User: A tyrosine stands out on this target: it sits in a strand, and the binder's second helix rests against it. The target is a DUF4252 domain-containing protein from the bacterium Maribacter, and the binder is an 88-residue minibinder.
Target sequence: MQKLALLMVVLLMYSCMSSQKSEKSKGSGTIESTKIKALINPERFGKIENANTVIRIDLVKTLIEGTENEYYNQLKVLDTLNVNSAQELKQVLIDDTNYVWDLQNSNSSFDPQQQFILKNNDEQLTILLDENENKIAFMDLFGRKVISVTSGFPFFRKNLSDKK
Starting binder: MNELIRKILKKVEEEVAGEPGNEGIKVELDLEGLKEDEDFDTVSLLFRIFRNGKLLISAYAAIPGRKDSDKLYKTTLKIAKQIIEALQ

Computed backbone of the complex, before any changes:
Amino acid sequence: MQKLALLMVVLLMYSCMSSQKSEKSKGSGTIESTKIKALINPERFGKIENANTVIRIDLVKTLIEGTENEYYNQLKVLDTLNVNSAQELKQVLIDDTNYVWDLQNSNSSFDPQQQFILKNNDEQLTILLDENENKIAFMDLFGRKVISVTSGFPFFRKNLSDKK
Amino acid sequence: MNELIRKILKKVEEEVAGEPGNEGIKVELDLEGLKEDEDFDTVSLLFRIFRNGKLLISAYAAIPGRKDSDKLYKTTLKIAKQIIEALQ
Repeated sequence: MQKLALLMVVLLMYSCMSSQKSEKSKGSGTIESTKIKALINPERFGKIENANTVIRIDLVKTLIEGTENEYYNQLKVLDTLNVNSAQELKQVLIDDTNYVWDLQNSNSSFDPQQQFILKNNDEQLTILLDENENKIAFMDLFGRKVISVTSGFPFFRKNLSDKK
Repeated sequence: MNELIRKILKKVEEEVAGEPGNEGIKVELDLEGLKEDEDFDTVSLLFRIFRNGKLLISAYAAIPGRKDSDKLYKTTLKIAKQIIEALQ
């Protein structure tokens, strides 16, 4: 009886592992979102799924002319992504495989230079990107959640999200 | 310390709301929705711009001058005006 029960557990584990591996295929499998949804919470995750508009806004720290070390933030970009770029961003954000889950960076810096605002009417979620540290943040009124992204994260490429 | 910062942010919100031509415009500057950069010379802010009660945009900026109230006020006000102008 114990040997039969162990066999059944092993078979279930094999079935589960096989299903998981086959679903990582690009463009054909179901995107797995369980971990990112838990991290940022279901309400923020819903804002990603429900967003119908994505706005890019870049507020760049800029030296004041005629000074050595006085800076202000200058609005450099404010535009709306086209439908294809917006959809691509959303698919990247909900995919667990784009994040590093076993890394702890309590002391590492986060200095974002890019941001996207996901919106649907009055619902908004702000996405901050730090390409230098390979980090992304999900931000709203209730705070922010910062997480490391993989080194191959397509969002950090210039042509991924930039349909200027 | 945070109370002084919140007073400055409130003054920016009031200045924007009282400016001629900003009828129906409201700016909310949210420090509570962000972790403070306590060890740095910046204040992390979420700028929420409303028109007639409808949220137009939520934009993030890290504002230099945490220990310089005049600089914090002027810089934050300038950013808010830039965003509002760009939304026209």
That tyrosine is the target's Y72, and the binder's K78 lies against it. What else holds the starting design in place?

Model: Mostly the binder's strand 3. The backbones of L56, S58, Y60 and A62 hydrogen-bond to the target, while Y60 also packs against the target's L128 and M139. On helix 2, I79 and Q82 reach the target's L59, N73 and L75. All of these structures, and every effect discussed below, are computed by a prediction model; none has been tested by experiment.

User: Take S44E/K54R/K78L, with one mutation each in strand 2, strand 3 and helix 2. What happens?

Model: This design is predicted to strengthen binding, and it becomes the current lead. S44 has no steady target contact, whereas E44 forms a salt bridge with the target's R144, a natural match of opposite charges. R54 stays only loosely near D122, as K54 was, and L78 still packs on Y72. The three mutations came together, so their shares can't be separated.

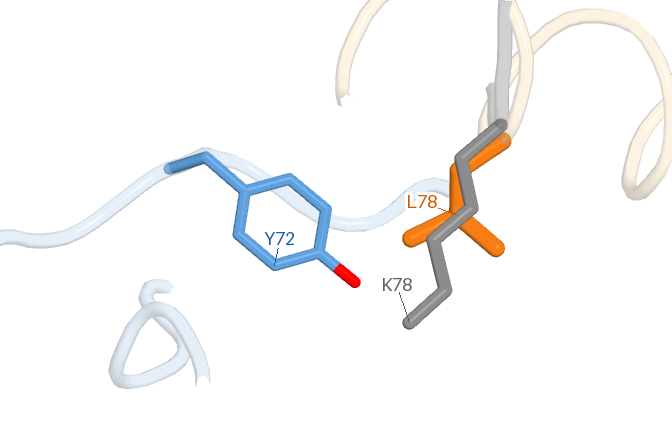
K78L beside the target's Y72, with the old side chain in gray, the new one in orange and the target in blue. In every panel, a dashed line is a polar contact in that particular model; the text follows the consensus of the predictions, so the two can differ.

User: Now E32R/L46V/L55E, spread over strands 1, 2 and 3?

Model: It is predicted to weaken binding greatly, so the current lead stays. There, E32 touches the target's M139, L46 covers M139, D140 and L141, and L55 packs on D122 and Q124. With all three changed, the model finds no dependable way to dock the binder. One likely factor is E55, which puts a negative charge near the target's acidic D122, but the trio can't be untangled.

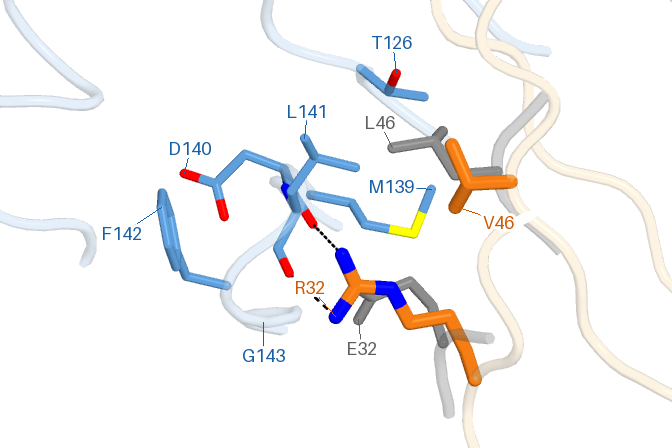
E32R and L46V near the target's T126, M139, D140, L141, F142 and G143.

User: What does A59P do, in the middle of strand 3?

Model: Predicted binding is essentially unchanged, and the current lead is kept. A59 only grazes the target's I57, L75, Q115 and I117; P59 packs more firmly on L75 and I117. Meanwhile, L55 loses its backbone hydrogen bond to D122. The gain and the loss may roughly cancel.

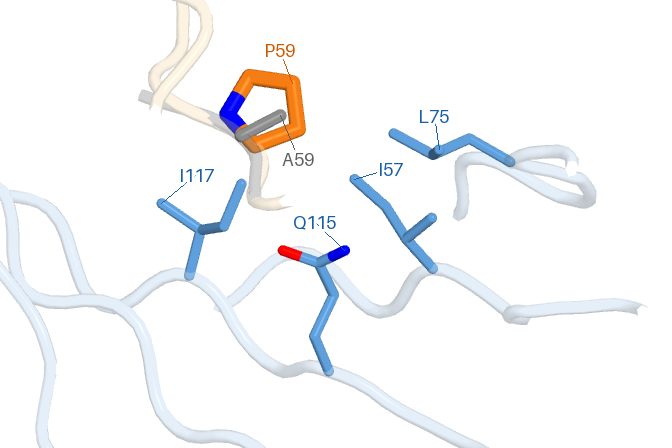
A59P near the target's I57, L75, Q115 and I117.

User: And E44M, in strand 2?

Model: This mutation is predicted to diminish binding severely, so E44 stays in the lead. E44 holds the salt bridge with the target's R144. Methionine has no charge to offer that arginine, which probably contributes to the model losing a reliable docked arrangement.

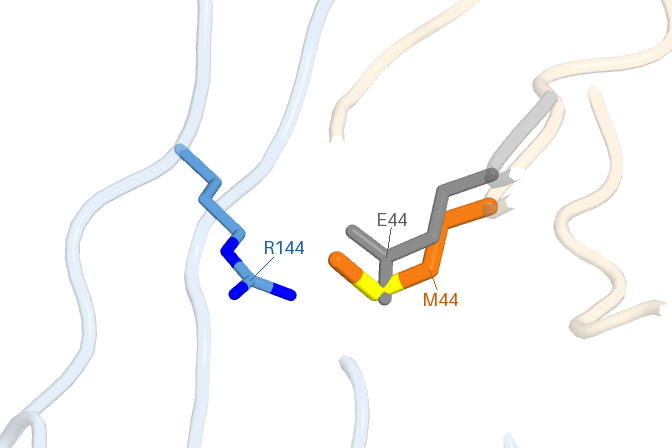
E44M beside the target's R144.

User: On helix 2, how does I79R fare?

Model: Binding is predicted to weaken greatly, and the lead is not replaced. I79 packs on the target's Y72 and L75. Arginine is long and charged, a poor substitute in such a greasy spot, and the predicted interface is no longer well defined.

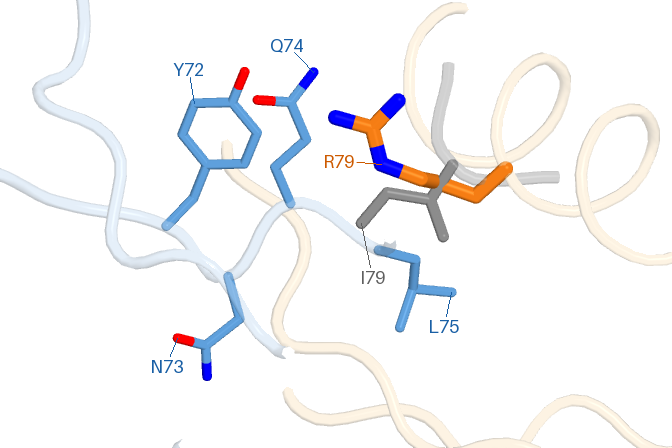
I79R near the target's Y72, N73, Q74 and L75.

User: What about V27I/E32D/A59P, two mutations in strand 1 and one in strand 3?

Model: The design is predicted to weaken binding, and the current lead remains. Residue 27 has no steady target contact in either version. E32 packs on the target's M139, but the shorter D32 doesn't hold that contact. P59 packs on I57, L75 and I117. Since A59P alone makes little difference, suspicion falls on the other two mutations or on the combination, without settling which.

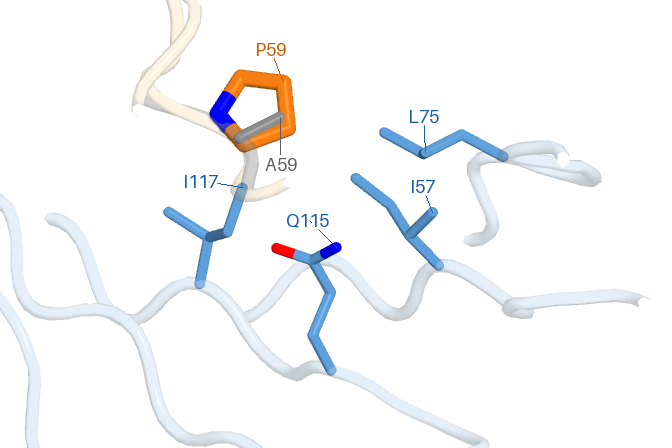
A59P, from the triple mutant, near the target's I57, L75, Q115 and I117.

User: Try L46W, in strand 2.

Model: It is predicted to diminish binding, so L46 stays. Tryptophan keeps the leucine's contacts with the target's M139, D140 and L141 and even adds T126. Elsewhere, though, D30 loses its packing on L141 and L55 its hydrogen bond to D122. Tryptophan may simply be too large here.

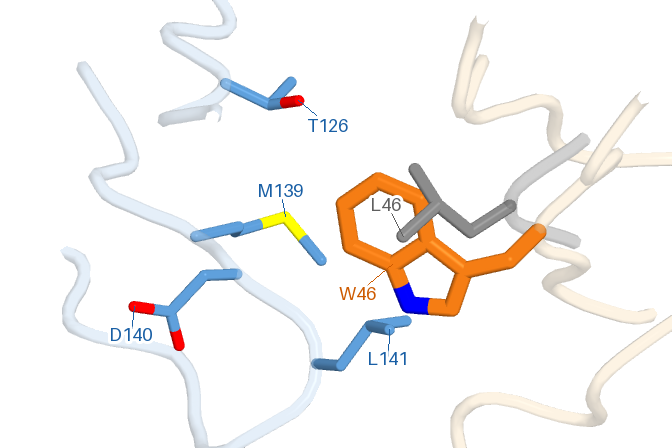
L46W near the target's T126, M139, D140 and L141.

User: And A61V, in strand 3?

Model: This one is predicted to weaken binding greatly; the lead keeps A61. Oddly, the contacts look richer: V61 packs on the target's L75, which A61 only brushes, and P64 gains packing on Y71. The contacts don't explain the drop, though the extra bulk may be hard to accommodate.

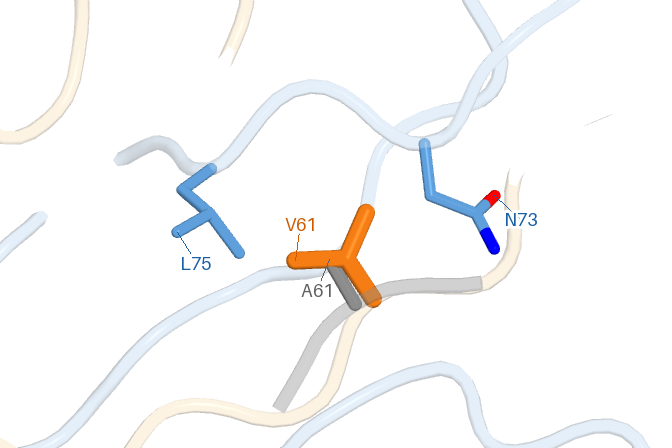
A61V near the target's N73 and L75.

User: What if L56, also in strand 3, is trimmed to alanine: L56A?

Model: Binding is predicted to weaken, and L56 is retained. The backbone hydrogen bonds from residue 56 to the target's K119 and Q124 survive, so they aren't the problem. L55 loses its bond to D122, but A59P loses the same bond at little cost. The missing greasy bulk of leucine may matter more.

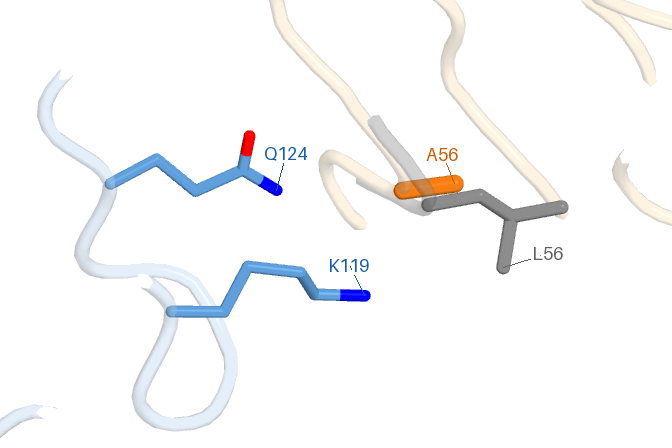
L56A near the target's K119 and Q124.

User: Next to it, what does L55R do?

Model: It is predicted to diminish binding severely, and the current lead stands. L55 packs on the target's D122 and Q124 and hydrogen-bonds to D122 through its backbone. An arginine might be expected to like acidic D122, yet the model finds no trustworthy interface. A long, charged side chain seems ill suited to this position.

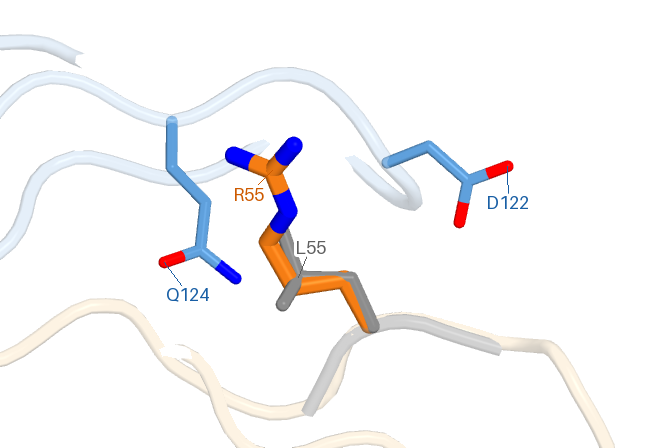
L55R near the target's D122 and Q124.

User: How about E32K/R54K/L87I, in strand 1, strand 3 and helix 2?

Model: Predicted binding barely moves, so the lead is unchanged. K32 still packs on the target's M139, and its side chain now hydrogen-bonds to the backbone of D140 and L141. K35 gains a similar bond to F110, and Y60 gains packing on P112, but L46 loses L141. Residue 54 stays loosely near D122, and residue 87 has no firm target contact either way. The gains and losses may offset each other.

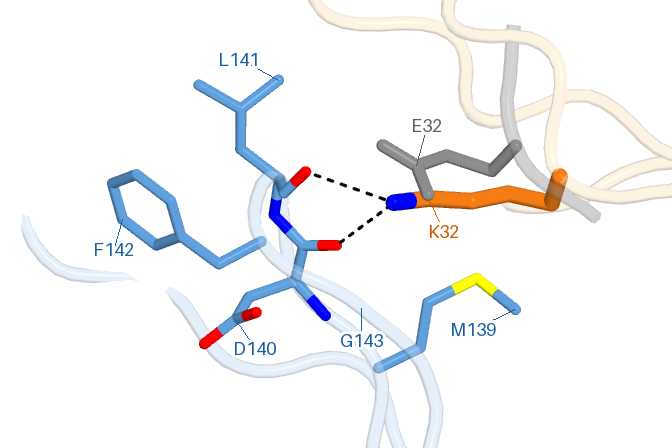
E32K near the target's M139, D140, L141, F142 and G143.

User: Back in strand 2, what does L46Y do?

Model: It is predicted to strengthen binding, and L46Y joins the current lead. Y46 keeps the leucine's packing on the target's M139, D140 and L141, while Y60 gains contact with P112. Tyrosine offers an aromatic ring with less bulk than tryptophan, which may be why it suits this spot better.

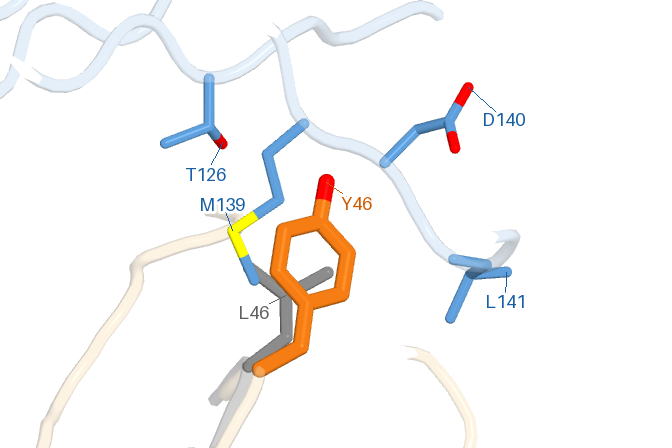
L46Y near the target's T126, M139, D140 and L141.

User: And R48L, further along the same strand?

Model: Binding is predicted to weaken greatly; the lead keeps R48. That arginine packs on the target's L141. Leucine might seem a good partner for another leucine, but the model no longer docks the binder dependably. Losing the positive charge may be the cost.

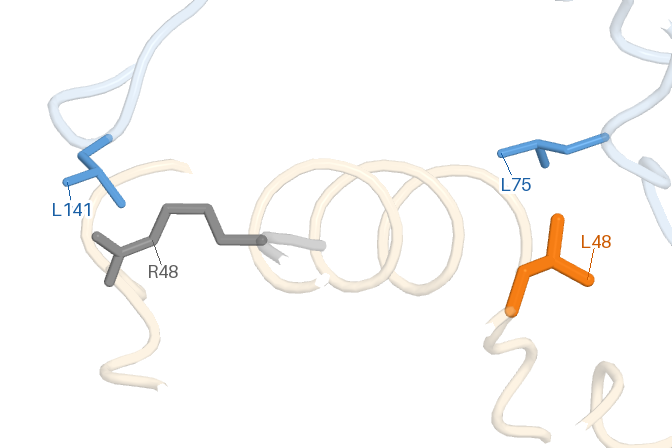
R48L near the target's L75 and L141, with the variant laid onto the earlier design's position.

User: What about a milder mutation in strand 3, L55V?

Model: There is no real change in predicted binding, and L55 is kept. V55 retains the backbone hydrogen bond to the target's D122 but loses the side-chain packing on D122 and Q124. Valine is smaller but still greasy, which may be why it is tolerated where arginine is not.

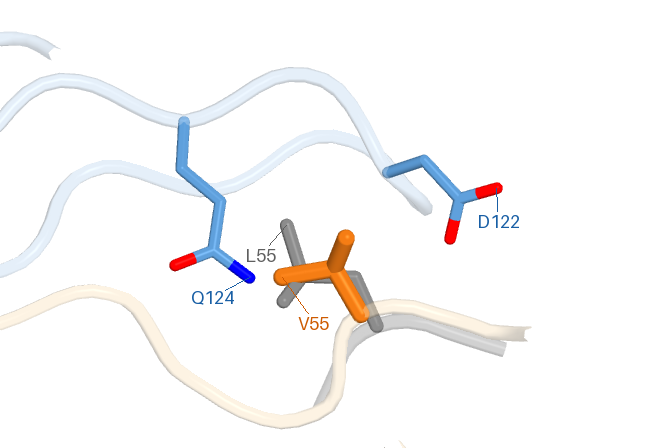
L55V near the target's D122 and Q124.

User: At the start of helix 2, what does K71F do?

Model: This design is predicted to diminish binding severely, so K71 stays. K71 lies loosely near the target's I64 and E70. F71 packs on I64, and Y46 and A62 gain hydrogen bonds to T126 and N73, but D30, S58 and P64 all lose packing. Giving up a positive charge near acidic E70 probably hurts.

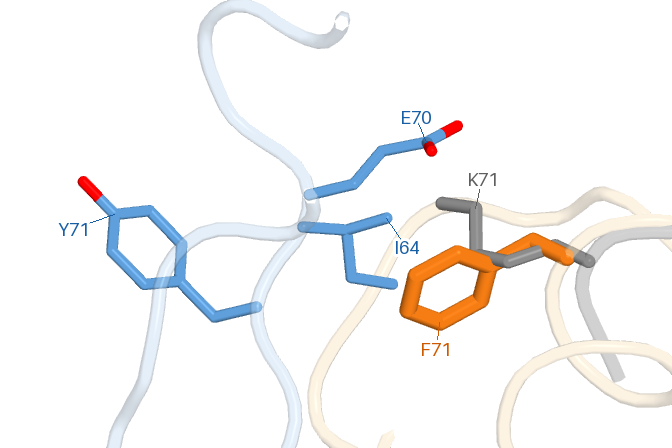
K71F near the target's I64, E70 and Y71.

User: And P64T, at the end of strand 3?

Model: It is predicted to boost binding, and T64 enters the current lead. P64 packs on the target's Y72; T64 instead pairs backbone to backbone with Y71, and A62 does the same with N73. F40 also gains packing on N69 and E70. Contacts from D30, L55 and S58 are lost, evidently at an affordable price. Proline lacks the backbone hydrogen that strand pairing uses, so replacing it likely helps.

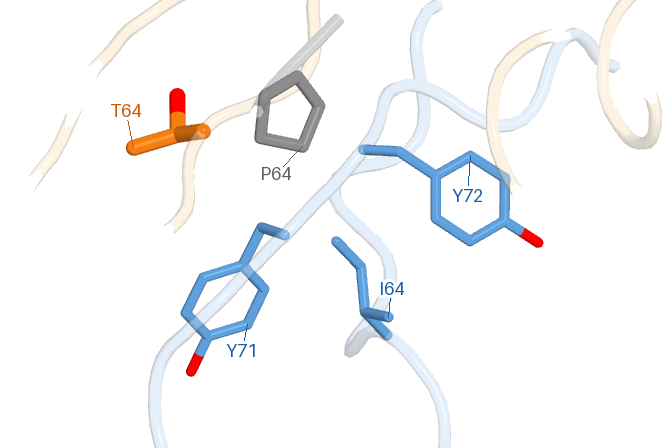
P64T near the target's I64, Y71 and Y72.

User: What happens with R66H, in the loop after strand 3?

Model: Binding is predicted to weaken, and the lead keeps R66. The arginine packs on the target's E70 and hydrogen-bonds to it through its backbone; H66 holds no steady target contact. F40 and K71 lose packing too, although L55 regains its bond to D122. Histidine is shorter and less reliably charged, so it is probably a weaker partner for E70.

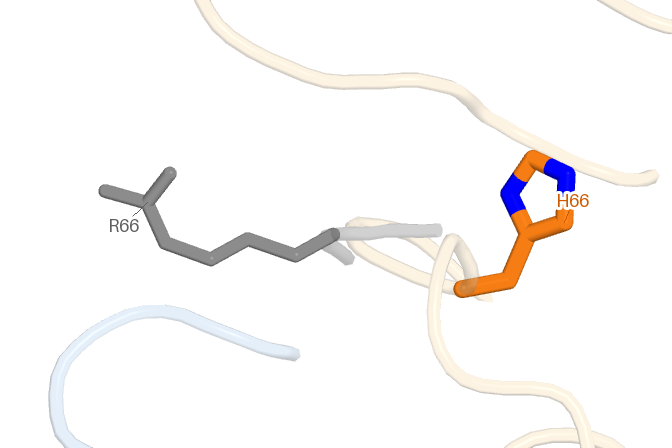
R66H, with the old binder laid onto the new position and no target residue close enough to be drawn.

User: Does R48L behave differently now that the lead carries Y46 and T64?

Model: No, it is again predicted to weaken binding greatly, and R48 remains. This time L48 does pack on the target's L141, so that contact alone can't account for arginine's value. Y60, A62 and R66 each lose a contact, with L59, N73 and E70 respectively. The arginine's charge may matter, but the contacts don't show how.

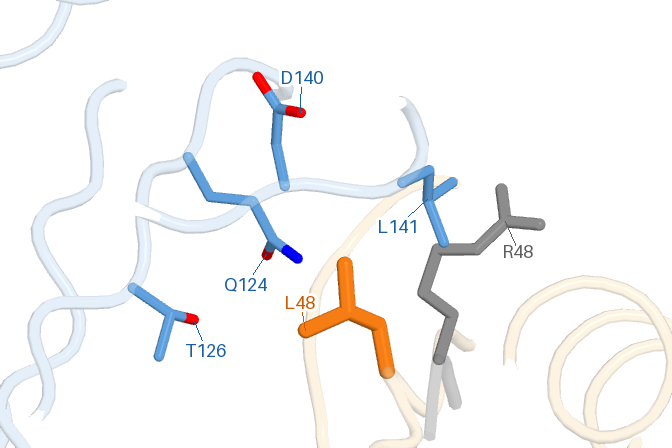
R48L near the target's Q124, T126, D140 and L141.

User: Which design leads overall, then?

Model: The one carrying S44E/L46Y/K54R/P64T/K78L. It is predicted to bind much more strongly than the start, through a confidently modelled interface.
Final binder: MNELIRKILKKVEEEVAGEPGNEGIKVELDLEGLKEDEDFDTVELYFRIFRNGRLLISAYAAITGRKDSDKLYKTTLLIAKQIIEALQ

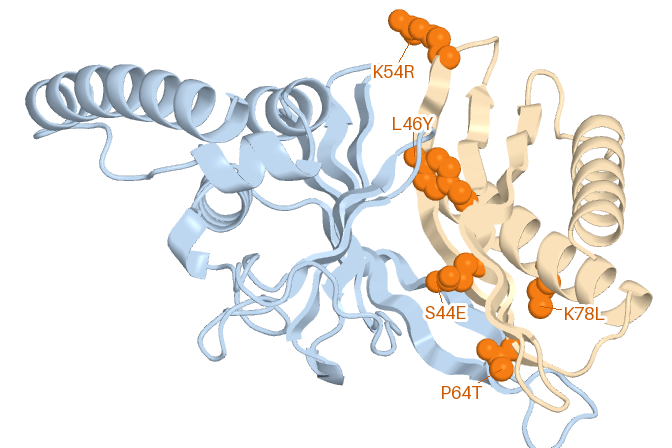
The whole final complex, with the target in pale blue, the binder in pale orange and the side chains that differ from the start as orange spheres.

User: So what does this target want from a binder?

Model: The predictions favor a strand 3 whose backbone pairs with the target's strands, flanked by well-chosen side chains. Position 64 favors threonine over proline. Positions 55 and 56 want greasy side chains: valine is tolerated at 55, arginine is not, and alanine is too small at 56. Position 61 should stay small.

On strand 2, a glutamate at 44 suits the target's R144, tyrosine at 46 beats both leucine and tryptophan over M139 and L141, and arginine at 48 is worth keeping. Near the target's E70, the predictions favor the basic R66 and K71. On helix 2, I79 should stay greasy against Y72 and L75; L78 also fits Y72, though its own contribution was never isolated. Position 32 remains open, because its mutations always came with others.

What to avoid is charge at 55 or 79, extra bulk at 46 or 61, and the loss of the charged side chains at 44, 48, 66 and 71. More contacts don't guarantee better predicted binding, as A61V and L46W show.